The target is 3-hydroxyacyl-[acyl-carrier-protein] dehydratase FabZ from Streptomycetaceae.

Target sequence: MNPEFRITSVIPHRHPALLVDRLGEVEPGKHLTAYKAVSVAEPAYRGLAQGAAQEYAYPASMMLESWAQAALLLACWERPNPDVRTGQVTLGAGVRDARVLGSVYPGSVLVHEVTLVRDLGDTVVTRGSSSVDGRRVLEVEQLTFALRPAAELESLAEAAVLASP

Starting minibinder: SKEIEKKIEKIKDKIVDLQEELKNDDDKNRLKKMIFYDKDFMLTFVAAKDGEGYISLGRRDGSGNSYVFRAKDKKTIKKQLKKVFNA

All structures and binding outcomes described here are computational predictions, not measurements.

The first candidate, S56K, is predicted to be harmful, so the starting design remains the parent. Ser56, on the binder's third strand, only grazes target Ala17. The lysine version cannot be placed reliably on the target, which leaves no new contacts to compare. A long, charged side chain may fit poorly here, but that is a guess.

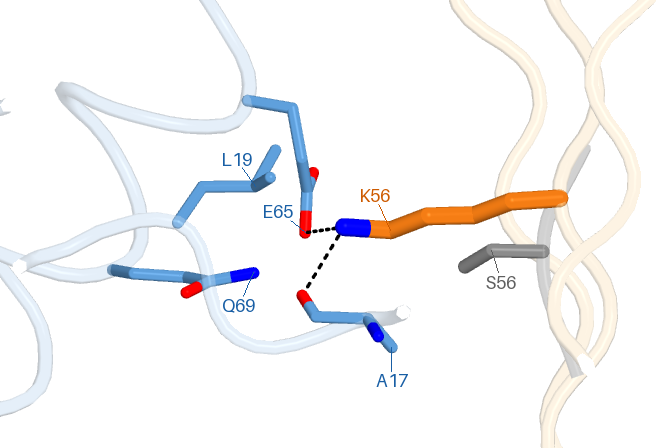
S56K, with the old side chain in gray, the new one in orange, and target Ala17, Leu19, Glu65 and Gln69 in blue. These views use one predicted model apiece and draw its polar contacts as dashes; the text follows the consensus of the predictions, so the two can differ.

With I35V, predicted affinity increases. Ile35, on the binder's first strand, rests against target Thr90, while valine meets Gly92 instead. Both side chains are beta-branched and suit a strand, so the benefit may come from a small shift in how this design sits. The candidate becomes the parent.

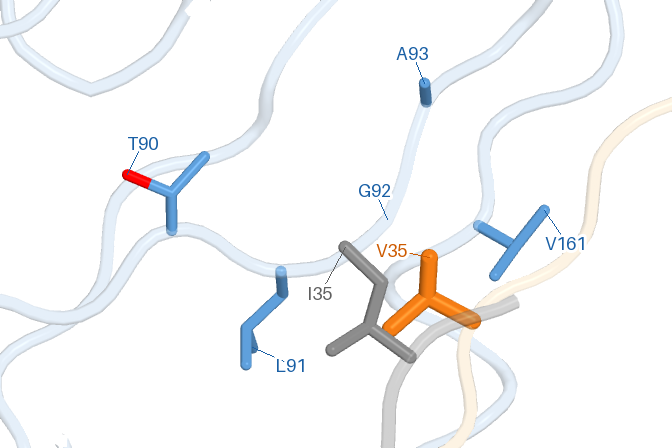
I35V beside target Thr90, Leu91, Gly92, Ala93 and Val161.

V68T is predicted to be tolerated, with no gain, and is not kept. Val68, on the binder's fourth strand, touches target Ala44, Pro59 and Met62. The similarly shaped threonine holds on to Pro59 and Met62 but loses Ala44. Elsewhere, binder Asn29 gains a hydrogen bond to the backbone of target Val100, which may offset the loss.

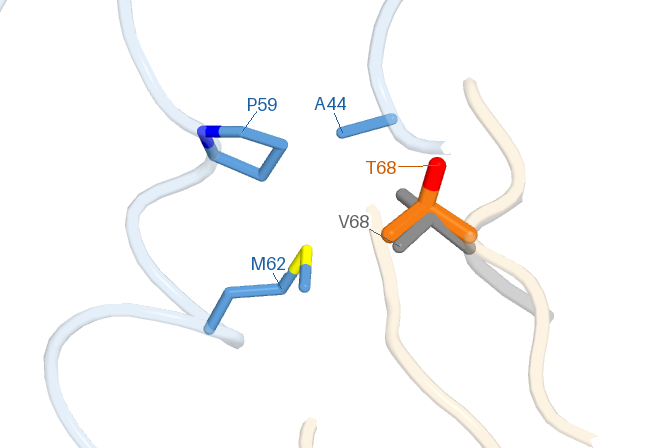
V68T with target Ala44, Pro59 and Met62.

K33M is predicted to be highly advantageous. Lys33, on the binder's first strand, forms a salt bridge with target Glu65 and lies against Ala68, Ala93 and Val95. Methionine gives up the salt bridge but stays in contact with Glu65 and Ala68. In these largely nonpolar surroundings, stripping water from lysine's charge probably costs more than the ion pair repays. Met33 is carried forward.

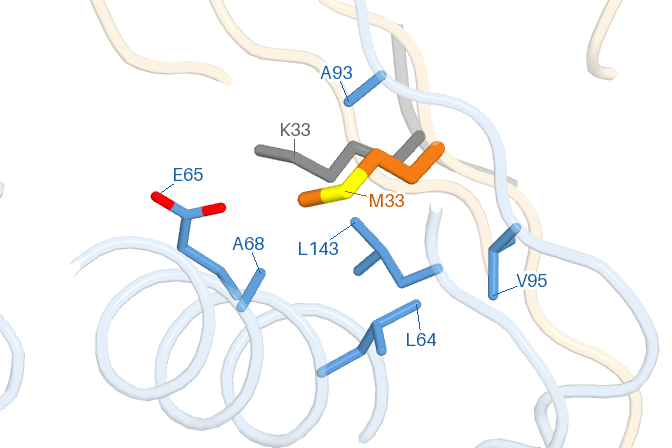
K33M among target Leu64, Glu65, Ala68, Ala93, Val95 and Leu143.

At the same position, M33W decreases predicted affinity. Where methionine touches target Glu65 and Ala68, tryptophan hydrogen-bonds to Glu65 and reaches Ala68, Gly94, Val95, Leu143 and Phe145. Binder Arg60 also trades its contact with target Arg85 for a hydrogen bond to the backbone of Val84. These richer contacts do not explain the decline, though the rigid ring may be awkward to accommodate. The parent keeps methionine.

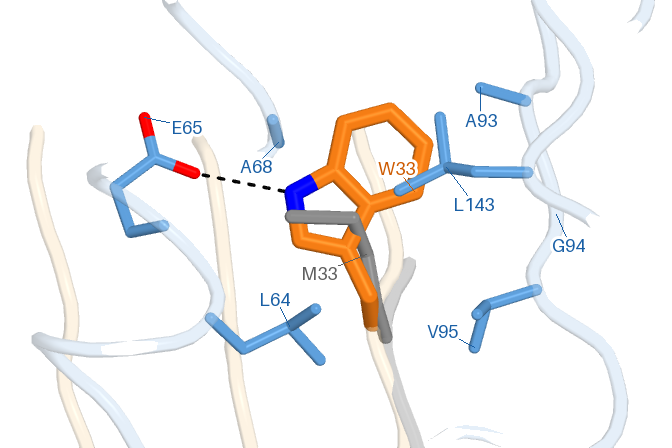
M33W with nearby target residues, including Glu65, Ala68, Gly94, Val95 and Leu143.

V68T comes up again, now on the parent carrying Met33, and is predicted to be severely damaging. Valine and threonine both touch target Pro59 and Met62, and binder Asn29 gains a contact with target Arg99, so no lost contact accounts for it. Perhaps a hydroxyl against this nonpolar patch costs more in the way this parent sits. The same change can fare very differently in two backgrounds, and Val68 stays.

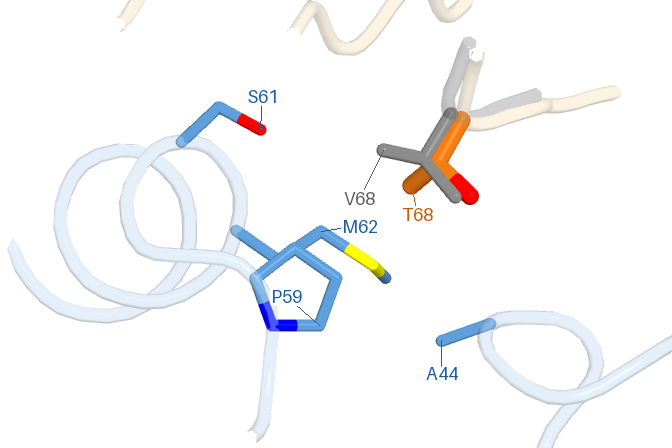
V68T beside target Ala44, Pro59, Ser61 and Met62.

The next candidate, V46I, is predicted to be harmful and is dropped. On the binder's second strand, either residue meets target Ser61, Leu64 and Glu65. The losses appear elsewhere, as binder Met33 stops packing against target Glu65 and binder Arg30 against target Asp97. The extra carbon may nudge the binder away from this target helix.

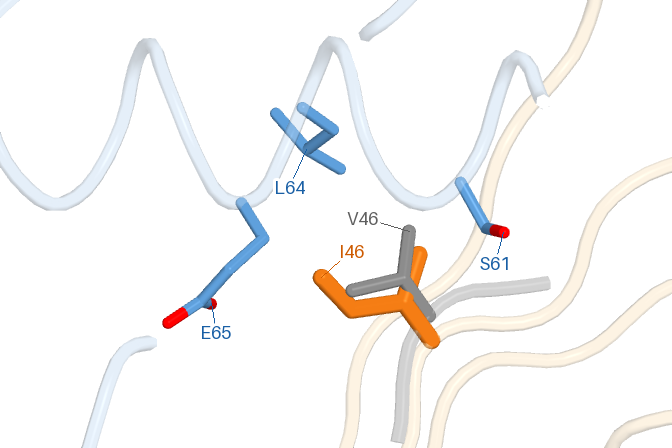
V46I facing target Ser61, Leu64 and Glu65.

Predicted affinity decreases sharply with L31I. Leu31, in a binder loop, nestles against target Ala60 and Leu64 and makes a backbone-to-backbone hydrogen bond with Ala98. Isoleucine preserves all of this and adds packing against Ala98 and Val100, so the contacts alone give no reason for the drop. Branching next to the backbone could strain the loop. The parent retains leucine.

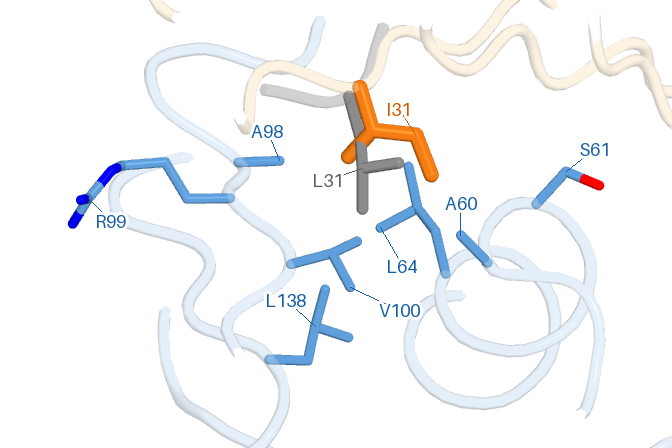
L31I among target residues including Ala60, Leu64, Ala98 and Val100.

One residue earlier in that loop, R30Y is predicted to be very damaging. Binder Arg30 forms a salt bridge with target Asp97, although it also lies near the positive charge of target Arg99. Tyrosine touches and hydrogen-bonds to both, but cannot form an ion pair. The salt bridge seems to be worth more than those replacements, and the change is discarded.

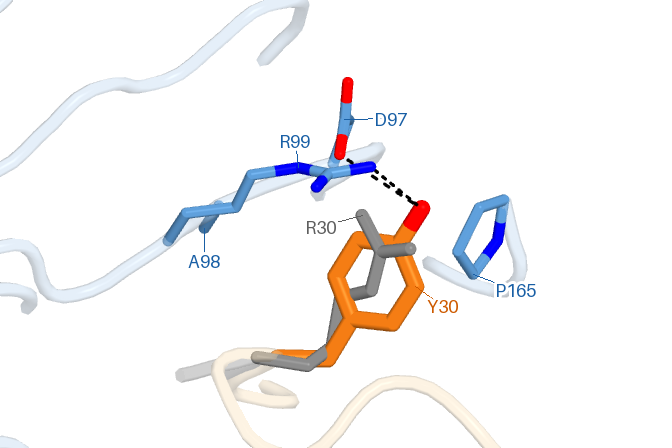
R30Y with target Asp97, Ala98, Arg99 and Pro165.

G64W is predicted to be helpful. Gly64, on the binder's fourth strand, makes only glancing contact with target Pro16. Tryptophan spreads across target Pro12, His13, Arg14 and Ala17 and hydrogen-bonds to the backbone of Pro12. Covering this loop plausibly outweighs the contact that binder Arg60 loses with target Val84. Trp64 joins Met33 and Val35 in the parent.

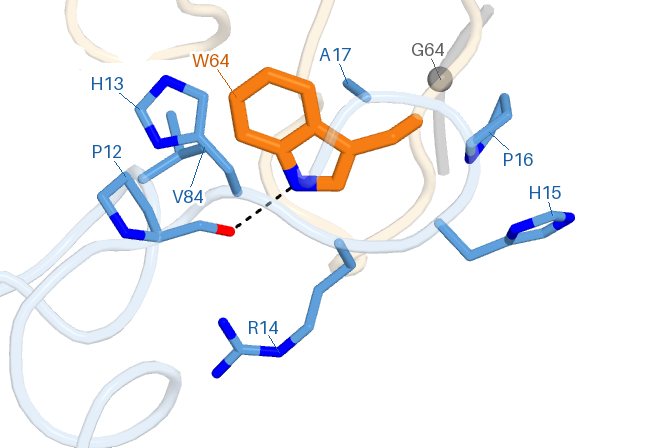
G64W alongside target Pro12 through Ala17 and Val84.

L31M is predicted to be harmless, but brings no advantage and is not adopted. Methionine keeps leucine's contacts with target Ala60 and Leu64 and the backbone hydrogen bond to Ala98, while its packing shifts from Ala98 to Val100. Like leucine, it is unbranched at the beta carbon, which fits the idea that isoleucine's shape is the trouble here.

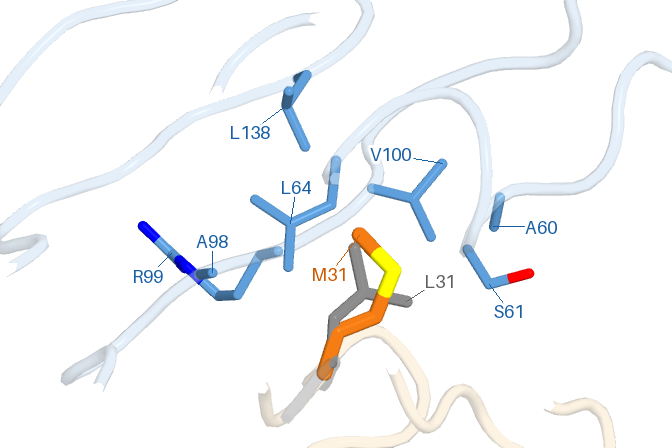
L31M near target residues including Ala60, Leu64, Ala98 and Val100.

With S56W, predicted affinity decreases steeply. The binder's serine scarcely reaches target Ala17, whereas tryptophan presses against both His13 and Ala17. Binder Met33 also loses contact with target Glu65, and binder Glu52 stops packing against target Ser61. Taken with the lysine result, this suggests that a large residue here disturbs the surrounding fit. Ser56 remains.

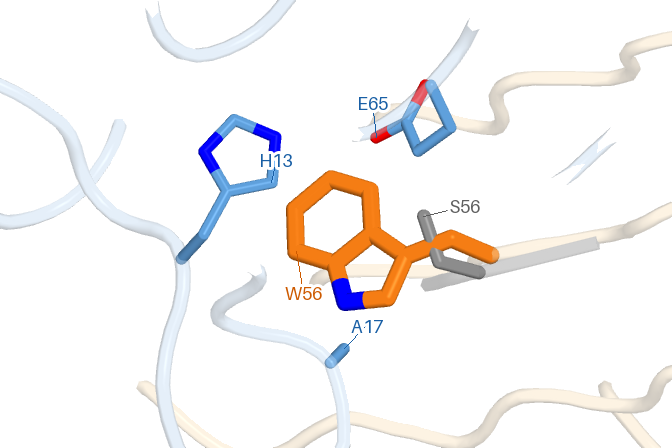
S56W with target His13, Ala17 and Glu65.

V35I, which restores the starting residue, is predicted to be tolerated. In this parent, valine and isoleucine both lie against target Gly92 and Ala93. Valine's earlier advantage therefore appears to depend on the rest of the design. With nothing gained by reverting, Val35 is kept.

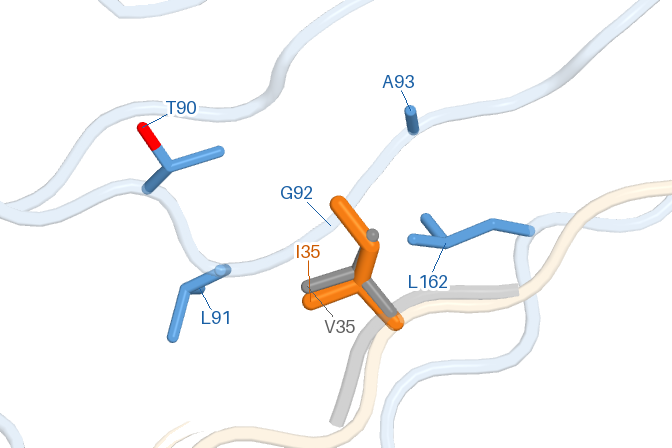
V35I beside target Thr90, Leu91, Gly92, Ala93 and Leu162.

R59H leaves predicted affinity essentially unchanged. At this position on the binder's third strand, arginine and histidine both merely brush target Val84, which probably explains the indifference. A few contacts shift elsewhere, including a new one between binder Trp64 and target Val84, without a net benefit. The parent stands.

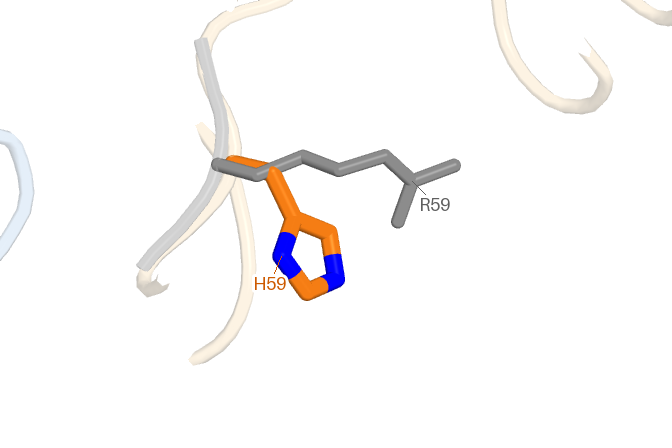
R59H, with no target residue near enough to be drawn.

E52L is predicted to be harmless. Glu52, on the binder's third strand, touches target Pro59 and Ser61 and hydrogen-bonds to the Ser61 side chain and the backbones of Ala60 and Ser61. Leucine keeps the Pro59 contact and bonds to Ser61 through its own backbone. Glutamate's hydrogen bonds may only just repay the cost of taking its charge out of water. The change is not carried forward.

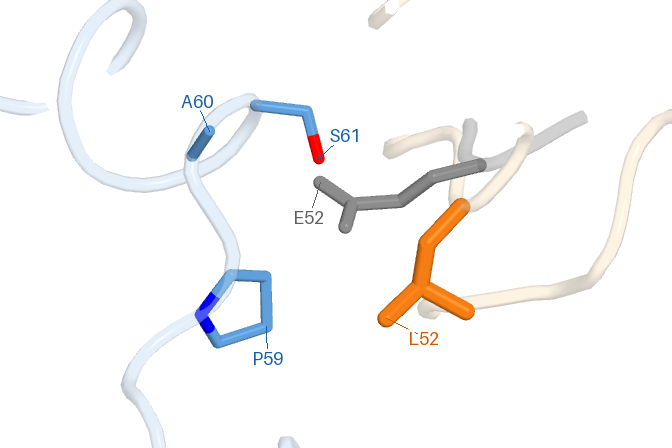
E52L with target Pro59, Ala60 and Ser61.

The best design overall is K33M/I35V/G64W, with a confidently modelled interface and a predicted affinity far above that of the starting design.

Final sequence: SKEIEKKIEKIKDKIVDLQEELKNDDDKNRLKMMVFYDKDFMLTFVAAKDGEGYISLGRRDGSWNSYVFRAKDKKTIKKQLKKVFNA

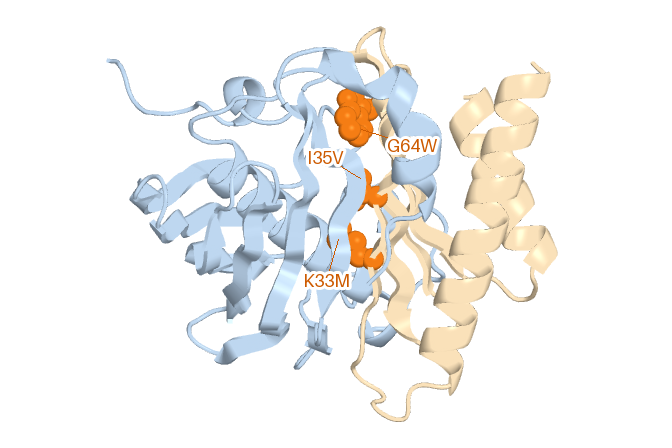
The whole final complex, with the target in pale blue, the binder in pale orange and the side chains changed by K33M/I35V/G64W as orange spheres.

The predictions favor a binder that covers the target helix from Ala60 to Ala68 with well-fitted, mostly nonpolar side chains. On the binder, that means methionine at 33 in preference to lysine or tryptophan, valine at 46, and leucine or methionine at 31, where the backbone pairs with target Ala98. Valine is the safer choice at 68, against target Pro59 and Met62. Bulk is rewarded at binder position 64, where tryptophan covers the target loop from Pro12 to Ala17, and charge appears valuable at 30, where arginine pairs with target Asp97.

Binder Tyr37, against target Val84, Val89, Thr90 and Leu153, and binder Tyr54, against target Ser61, Met62 and Glu65, also form part of the modelled interface, though no candidate tests them. In the final background, binder position 35 accepts valine or isoleucine, 52 glutamate or leucine, and 59 arginine or histidine.

The predictions argue against large residues at binder position 56, isoleucine at 31 or 46, tyrosine at 30 and, once Met33 is present, threonine at 68. Extra contacts alone are a poor guide on this target, since several candidates touch more of it and still lose predicted affinity.